# Fitting a minibinder to a tRNA methyltransferase

A protein surface that mixes hydrocarbon with charge poses a double problem. A binder must cover the nonpolar side chains closely enough to displace water, while supplying new partners for any polar groups that it buries. The site considered here, on tRNA (guanine-N(7)-)-methyltransferase from Candidatus Cloacimonadota, presented such a mixture, with leucine, methionine and proline lying among arginine, lysine and asparagine across strands, helices and loops.

Target sequence: MYLEIGCGKGEFIARYSILHPEYNYIGLEAAEKRINNTLKKLTPEQNPNVRLMRLYVDNSICQLFPAESVSGVFIQYPDPWPKRKHHRRRLIQQEFLSSLAMILKPLAQVQITTDNSDYATWILDEFLAHPSFISVYEELMLKESPFEEHIPTWYESEQRRQGFEPQYMLFKRI

Starting minibinder, 75 residues: MSDLAKKDALVELEQIEKGGKPFPLFKSKEDREIFIHMKKRFEKIYDEIPDEEVEVKKKIKKVIDALAQRIKDME

A model of the two together, with the target as the first chain:
Amino acid sequence: MYLEIGCGKGEFIARYSILHPEYNYIGLEAAEKRINNTLKKLTPEQNPNVRLMRLYVDNSICQLFPAESVSGVFIQYPDPWPKRKHHRRRLIQQEFLSSLAMILKPLAQVQITTDNSDYATWILDEFLAHPSFISVYEELMLKESPFEEHIPTWYESEQRRQGFEPQYMLFKRI
Amino acid sequence: MSDLAKKDALVELEQIEKGGKPFPLFKSKEDREIFIHMKKRFEKIYDEIPDEEVEVKKKIKKVIDALAQRIKDME
């Protein structure tokens, strides 16, 4: 089972599930409009291996899935909360990483994409400080997706059009 | 938590009604465990919802029964 945390308008999960029909996918999204847009892209014929869950993802994710049951996670453009007084709202923190590690299989990978350089540094620091994770990339962050079948979301394409550069990070549970 | 859990159950029901079988067709031991866990979560939600909410409880029961059938089919 693979998870997409924050499925946006559903571009990734709808297309990636067709490219890799051998896996099951759960999209986690809190926003009603984003859920509805994603449901419009999914059909039983093309996406029998996809489910959506409407919820806020937080430190309780270890209650949603059995221990060591998740094969991989995609976290695309998590909210950066750029004001220092709002940094406690950032998804990526030690407590969340501990909960995420509990549900991940050994050696399962977490792919994170952000276009916020301050949050990219924060994400890297949080993962590298956590005893359950290592970086897969020796360079730590990449400017191009290493994924052969990378599917840019509408958000990513729009950010690139506006001159923002996405950064790709890949971590592995140890 | 309970309001979000009810909204999640309604999203599950919409996926069922839209396509008949919104749950994955692939069999794996790990995925079967995930569905058992999901079914237990919806059973807890069902028990926490007041009996007066008959239509909501009916919808959640449909989700529970669909999960139960999928868990059996994954055997």
């Amino acid at each position: 089972m693979y998870l997409e945390i924050g499925c946006g308008k559903g571009e990734f999960i709808a297309r990636y599930s067709i490219l890799h029909p051998e896996y099951n996918y759960i999209g986690l999204e809190a926003a009603e409009k984003r859920i509805n847009n994603t449901l419009k892209k999914l059909t039983p014929e093309q996406n029998p291996n996809v489910r959506l869950m409407r919820l806020y993802v937080d430190n309780s994710i270890c209650q949603l899935f059995p221990a060591e049951s998740v094969s991989g996670v995609f976290i695309q453009y998590p909210d950066p909360w750029p004001k220092r007084k709002h940094h406690r709202r950032r998804l990526i923190q030690q407590e969340f990483l501990s909960s995420l590690a509990m549900i991940l299989k050994p050696l399962a990978q977490v792919q994170i994409t952000t276009d916020n350089s301050d949050y990219a540094t924060w994400i890297l620091d949080e993962f590298l400080a956590h005893p359950s994770f290592i970086s897969v990339y020796e360079e730590l962050m990449l400017k191009e997706s290493p994924f052969e079948e990378h599917i840019p979301t509408w958000y990513e394409s729009e950010q690139r059009r506006q001159g923002f550069e996405p950064q790709y990070m890949l971590f592995k549970r140890i | 938590m309970s309001d979000l859990a009810k909204k999640d159950a309604l999203v599950e029901l919409e996926q069922i009604e839209k396509g008949g079988k919104p749950f994955p067709l692939f069999k794996s031991k790990e995925d079967r465990e995930i569905f058992i866990h999901m079914k237990k979560r919806f059973e807890k939600i069902y028990d926490e919802i007041p009996d007066e909410e008959v239509e909501v409880k009916k919808k959640i029961k449909k989700v529970i029964d669909a999960l139960a059938q999928r868990i059996k089919d994954m055997e």

All structures were computed, and each reported effect rests on a model's assessment of the predicted interface rather than on a measurement. Each variant was made from, and compared with, the best design so far, called the current lead. Target residues are identified as such, and all others belong to the binder.

## Trial 1: L25->I

For L25->I, predicted binding to the target was about steady. Leucine at this loop position rested against target P48, and isoleucine did the same. The isomers differ in branching but offer similar amounts of hydrocarbon, which probably made them interchangeable against the proline ring. The starting design remained the current lead.

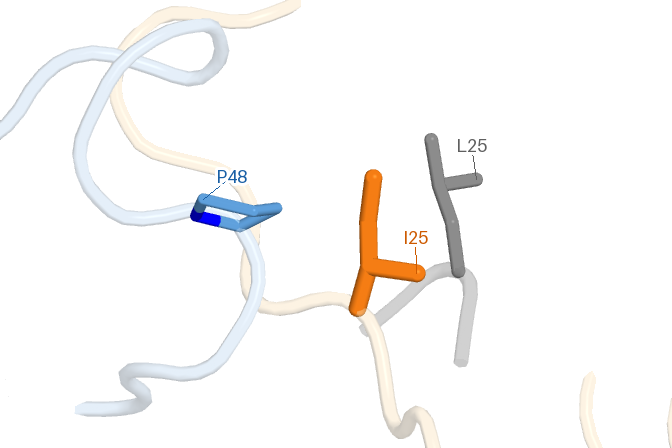
L25->I is shown beside target P48, with the old side chain gray, the new one orange and the target blue. The close-ups each come from a single predicted structure, whose polar contacts are dashed; the text counts only contacts that most of the models share.

## Trial 2: D31->Q

The change D31->Q seemed to hurt predicted binding severely. D31, in helix 2, lay against target M1 and hydrogen-bonded to its backbone and to target N24. With glutamine, the binder could not be placed reliably. A longer, uncharged side chain may have been unable to reproduce the polar contacts of the compact carboxylate. D31 was retained.

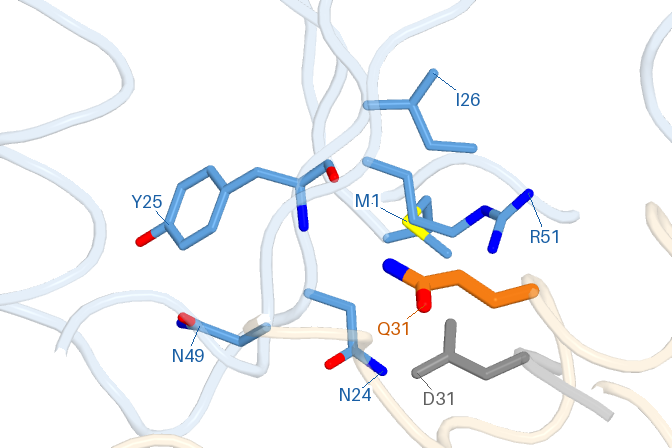
D31->Q is overlaid on the earlier pose, near target M1, N24, I26 and R51.

## Trial 3: R41->Y

With R41->Y, the binder was predicted to hold the target far more tightly. Arginine in helix 2 had touched target L64, whereas tyrosine lay against both Q63 and L64 of that target helix. An aromatic ring plausibly covered this patch better than a flexible, charged chain.

The binder also shifted. F23 gained contact with target P44 and a backbone hydrogen bond to target R51, and L25 reached target N24. In exchange, D8 left target M53, E12 lost its salt bridge to target R51, and Q15 lost its hydrogen bond to the backbone of target L52. The benefit may therefore have reflected the whole rearrangement. This variant became the current lead.

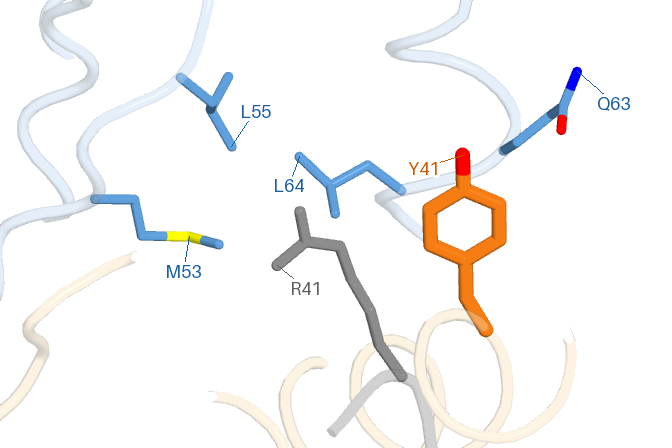
R41->Y is shown with target M53, L55, Q63 and L64.

## Trial 4: V11->W and S28->N

Together, V11->W and S28->N left the design a weaker binder in the prediction. Both positions lay in loops. V11 had grazed target R54 and L55, but the much larger tryptophan found no consistent partner. Position 28 only brushed target N24 before and after. Although D8 gained contact with target R54, the pair was discarded, and the loss could not be assigned to either change alone.

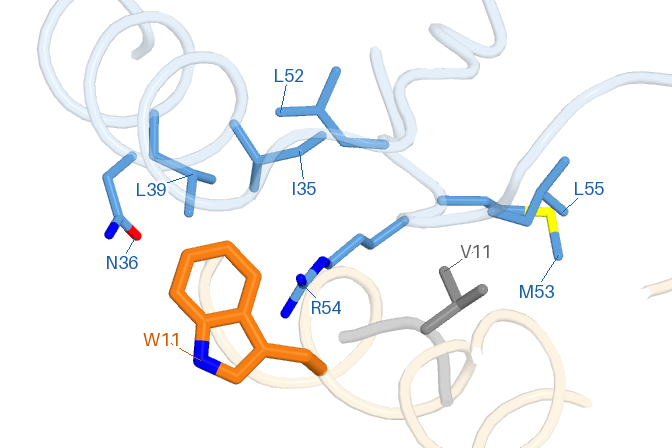
V11->W is shown with nearby target residues, including I35, L39, R54 and L55.

## Trial 5: K21->R and E30->R

In the variant carrying K21->R and E30->R, predicted recognition of the target was far poorer than in the current lead. Loop position 21 made no lasting contact in either form. In helix 2, however, E30 had formed a salt bridge with target K105, and arginine put a positive charge against that lysine. The binder shifted, and target N24 lost its contact with L25 and its hydrogen bond to the F26 backbone. Repulsion was a likely cause, although the changes were not tested separately. Neither was kept.

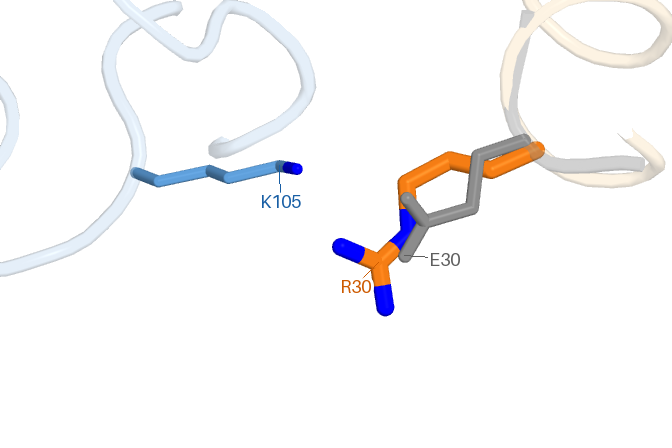
E30->R is shown beside target K105.

## Trial 6: L4->F

For L4->F, computed binding was essentially unchanged. This helix 1 position had touched target Y56 in the starting design, but in the current lead it had no persistent contact, and phenylalanine made none either. Added hydrophobic surface presumably offered little without a partner to cover. L4 stayed.

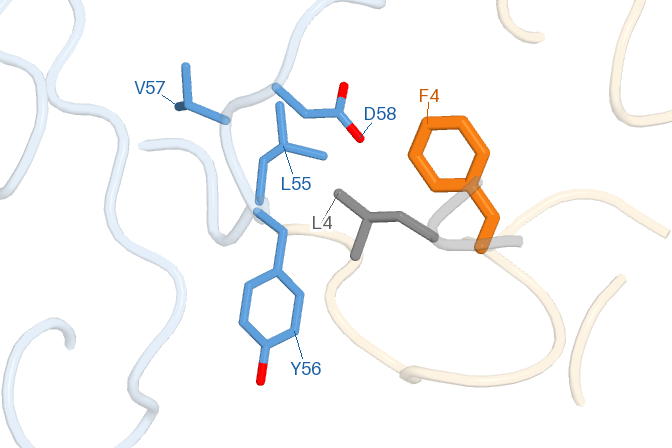
L4->F is shown with target L55, Y56, V57 and D58.

## Trial 7: I34->M

The change I34->M appeared to damage modelled binding greatly. Both side chains, projecting from helix 2, contacted target M1, F65, P66 and S69. With methionine, however, the pose moved, D31 lost its hydrogen bond to the backbone of target M1, and R70 parted from target R51. The longer chain may have fitted here only by displacing neighboring interactions. I34 was retained.

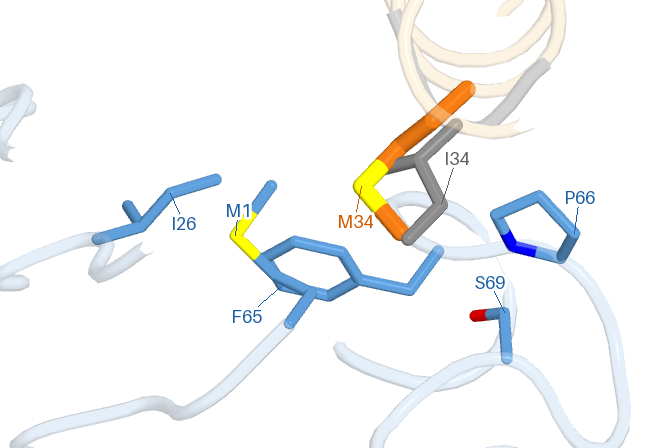
I34->M is shown among target M1, I26, F65, P66 and S69.

## Trial 8: F23->V and H37->M

With F23->V and H37->M, the binder was expected to bind far less tightly. Loop residue F23 had lain against target P44 and P48, with its backbone hydrogen-bonded to target R51. H37, in helix 2, had contacted target F65 and P66 and hydrogen-bonded to the backbone of target Q63, a bond that a methionine side chain cannot donate. No dependable arrangement emerged for the variant, and this trial alone could not apportion the loss. The current lead stood.

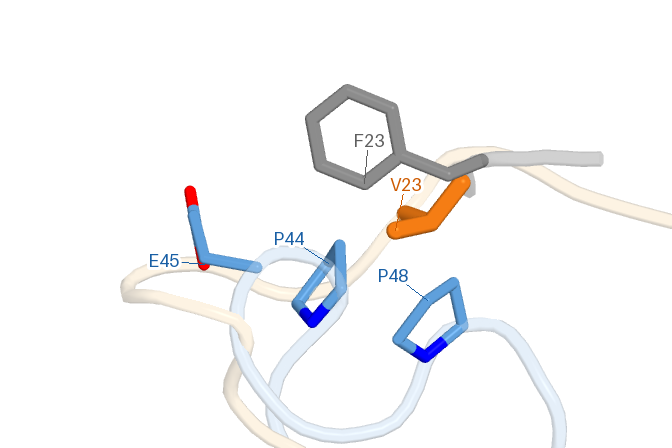
F23->V is overlaid on the earlier pose, beside target P44, E45 and P48.

## Trial 9: D8->F

D8->F made the design a stronger predicted binder. Neither residue at this helix 1 position touched the target consistently, so direct contacts did not explain the gain. Elsewhere, K7 acquired a hydrogen bond to target S60 and L10 settled against target R54 and Y56, while M38 left target M53. Replacing the carboxylate with a ring may have altered how this segment approached the surface. F8 was carried forward.

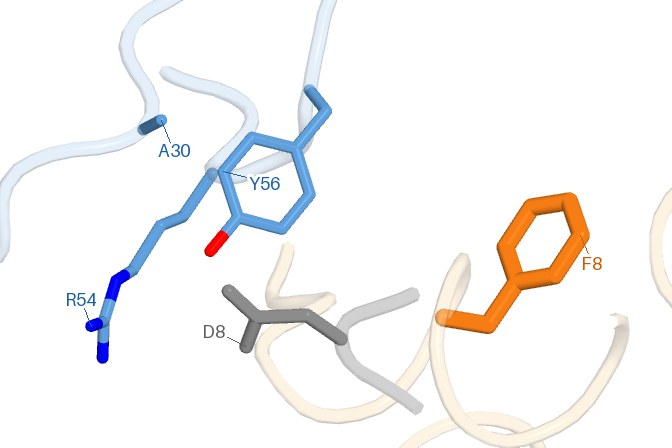
D8->F is shown with target A30, R54 and Y56.

## Trial 10: E33->P

In the E33->P variant, modelled recognition fell far below that of the current lead. Both residues merely skimmed target P66, but position 33 lay in helix 2, and proline lacks the amide hydrogen needed for helical bonding. Backbone strain could thus have spread to distant contacts. E14 lost its backbone pairing with target L52, and I16 left target L42 and T43. New contacts of P24 with target P48 and F26 with target N49 did not compensate, and E33 stayed.

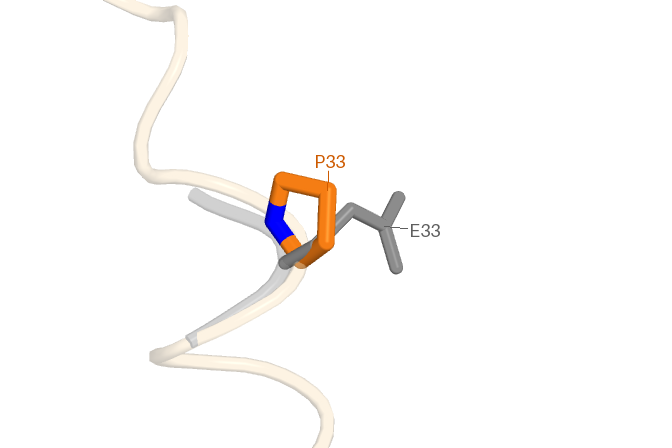
E33->P is shown with no target residue near enough to be drawn.

## Trial 11: I34->A

For I34->A, predicted binding held roughly level. Of the patch formed by target M1, F65, P66 and S69, alanine reached only P66, and neighboring F35 lost contact with target M1. These losses carried surprisingly little cost. Taken with the methionine result, they suggested that this helix position tolerated shortening better than lengthening. The current lead kept I34.

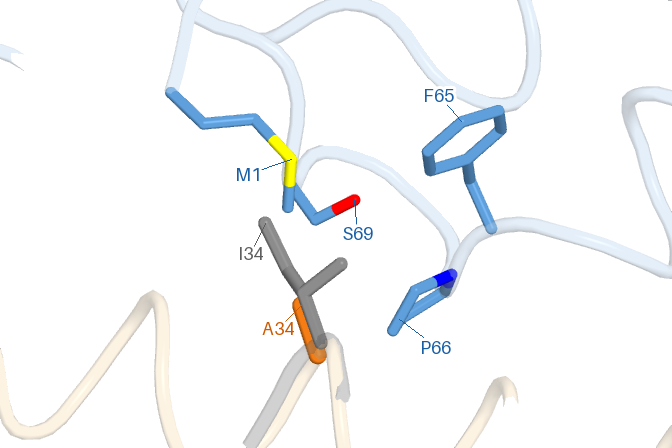
I34->A is shown with target M1, F65, P66 and S69.

## Trial 12: I16->T and L25->N

The pair I16->T and L25->N seemed neutral for computed binding. I16 had contacted target L42, T43, P44, N47 and V50, whereas threonine only grazed target L39 and P44. L25 had contacted target N24, N49 and R51, whereas asparagine scarcely reached the last of these. P24 gained contact with target P48, but the F23 backbone lost its hydrogen bond to target R51. The contacts did not explain why these polar loop replacements were tolerated. Neither was adopted.

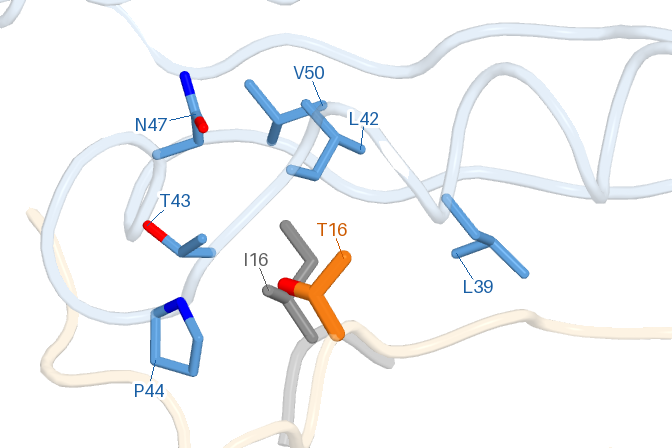
I16->T is shown with target L39, L42, T43, P44, N47 and V50.

## Trial 13: F23->V

With F23->V alone, the binder appeared in the model to bind more tightly. Valine preserved the contacts with target P44 and P48 and the backbone hydrogen bond to target R51. K18 gained a salt bridge with target E45, while R70 lost contact with target R51. The smaller side chain perhaps let the loop settle more favorably against the prolines, and V23 joined the current lead. This result also pointed to H37->M as the likely liability in trial 8, although position 8 had changed in between.

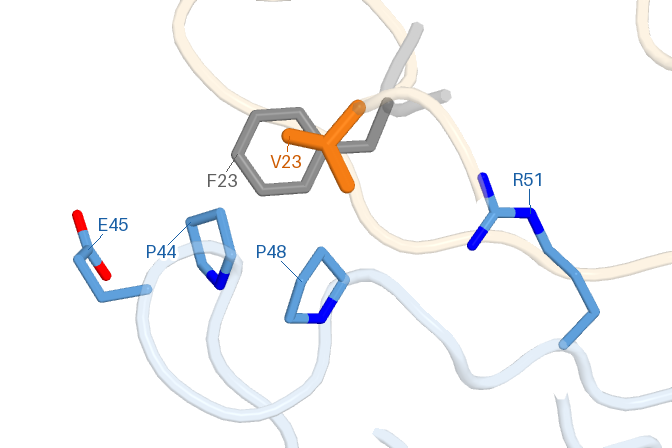
F23->V is shown with target P44, E45, P48 and R51.

## Trial 14: F26->K

F26->K left the design about as good a predicted binder as before. This loop residue hydrogen-bonded to target N24 through its backbone, and lysine preserved that bond while adding contact with target E22. Reliance on the main chain probably explained why such different side chains served alike. F26 was retained.

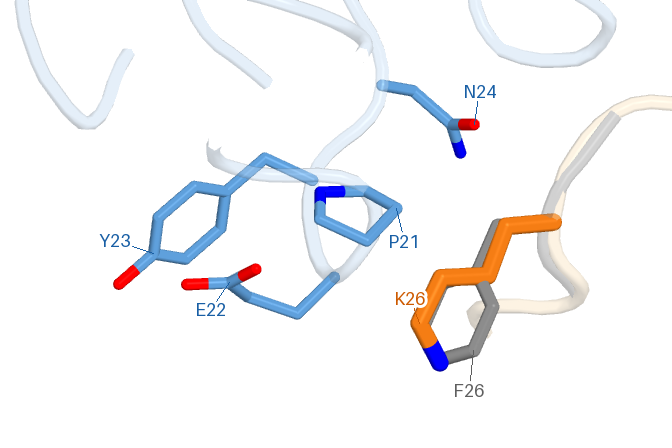
F26->K is shown beside target P21, E22, Y23 and N24.

## Trial 15: K7->E

In the K7->E variant, computed recognition was poorer than in the current lead. From helix 1, lysine had formed a salt bridge with target D58 and a hydrogen bond with target S60. Glutamate lost these interactions and brought a negative charge near the aspartate, while M38 lost contact with target I26. Exchanging attraction for repulsion was the simplest interpretation. K7 stayed.

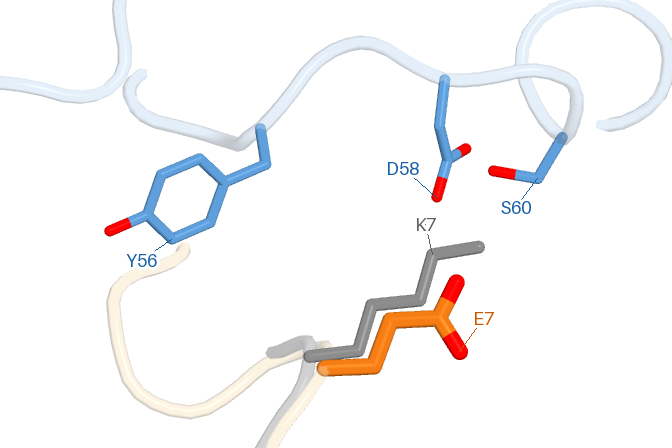
K7->E is shown with target Y56, D58 and S60.

## Trial 16: L25->E and E30->Y

For L25->E with E30->Y, predicted binding was much lower. Position 25 traded its packing against target N24, N49 and R51 for a salt bridge to that arginine. Tyrosine at position 30 gave up the salt bridge to target K105 and found no stable replacement. Contacts also appeared between I16 and target N47, and from F26 and D31 to target N24. Losing E30 echoed trial 5, but this pair alone could not establish the cause. Both changes were dropped.

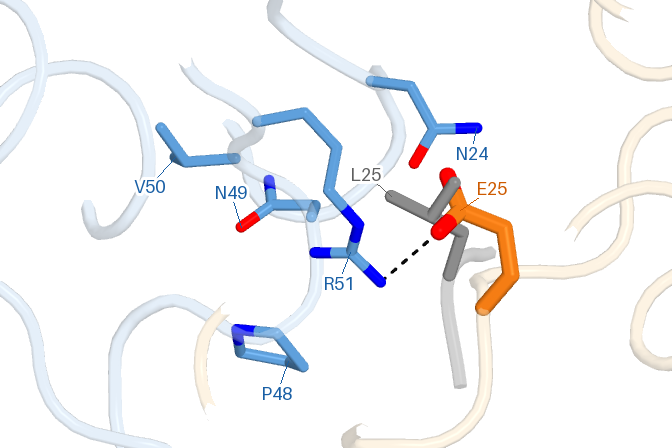
L25->E is shown with target N24, P48, N49, V50 and R51.

## Trial 17: L10->N and E14->I

The combination of L10->N and E14->I seemed to help predicted binding. In the loop, L10 had contacted target R54, L55 and Y56, of which asparagine kept only R54, while F8 now reached target L55. In strand 1, isoleucine preserved the contacts of E14 with target L39 and L52, including the backbone pairing with the latter, and added target I35. A nonpolar, beta-branched residue suits both a strand and an aliphatic patch, making I14 a plausible contributor, though its effect was not isolated. Both changes were carried forward.

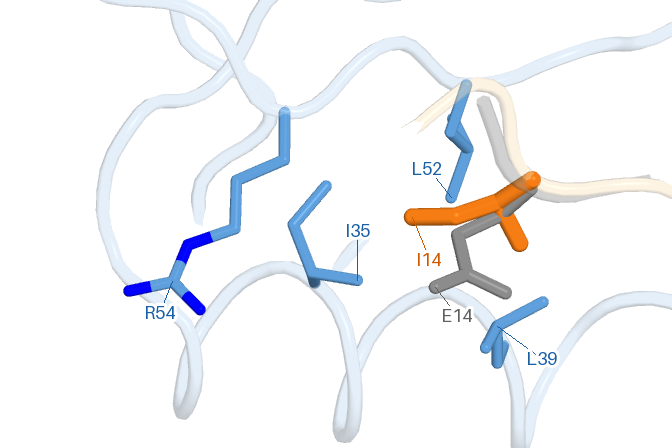
E14->I is shown with target I35, L39, L52 and R54.

## Trial 18: L25->E

With L25->E alone, the binder was predicted to bind about as tightly as the current lead. Glutamate gave up contact with target N24 and N49 but stayed against target R51 and formed a salt bridge with it, apparently an even exchange. Q15 switched from hydrogen bonding to packing against that arginine, R70 also touched it, and I16 reached target T43. L25 was retained. Although obtained in a later lead, this result implicated E30->Y in the loss in trial 16.

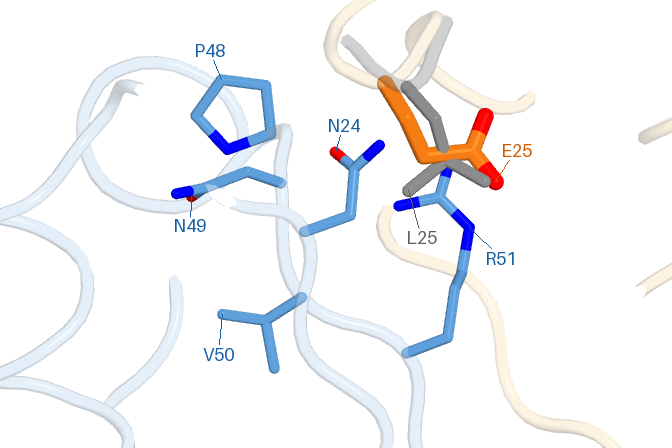
L25->E is shown near target N24, P48, N49, V50 and R51.

## The final design and the preferences of the target

The best design overall came from trial 17 and carried D8->F, L10->N, E14->I, F23->V and R41->Y. It was predicted to bind far better than the starting design, and its interface was modelled with confidence.

Final sequence: MSDLAKKFANVELIQIEKGGKPVPLFKSKEDREIFIHMKKYFEKIYDEIPDEEVEVKKKIKKVIDALAQRIKDME

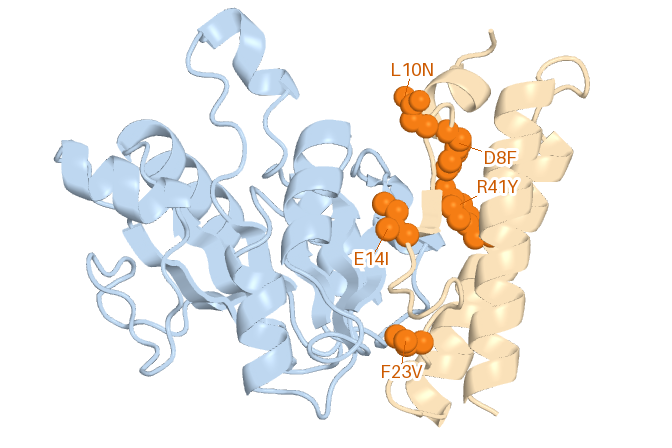
The final complex is shown with the target pale blue, the binder pale orange and the side chains that differ from the start as orange spheres.

The predictions favored a helix 2 that covered target M1, I26 and L64 through P66 with I34, F35, H37, M38, Y41 and F42. Tyrosine at position 41 gave the largest improvement. Polar partners bordered this patch: a short carboxylate at position 31 for target M1 and N24, and probably histidine at 37 for the backbone of target Q63. Complementary charges also appeared to matter, with K7 facing target D58 and, on the evidence of paired changes, E30 facing target K105.

Along the target strand, E12 and I14 paired through their backbones with target R54 and L52. Here the predictions favored isoleucine at 14 together with asparagine at 10, as well as phenylalanine at 8 and a compact valine at 23 against target P44 and P48. Positions 4, 25 and 26 tolerated replacement without clear benefit.

The predictions argued against placing like charges opposite target D58 or K105, lengthening the side chains at 31 and 34, and putting proline within helix 2. Overall, they favored nonpolar side chains sized to the surface, held in register by backbone hydrogen bonds and flanked by complementary charges.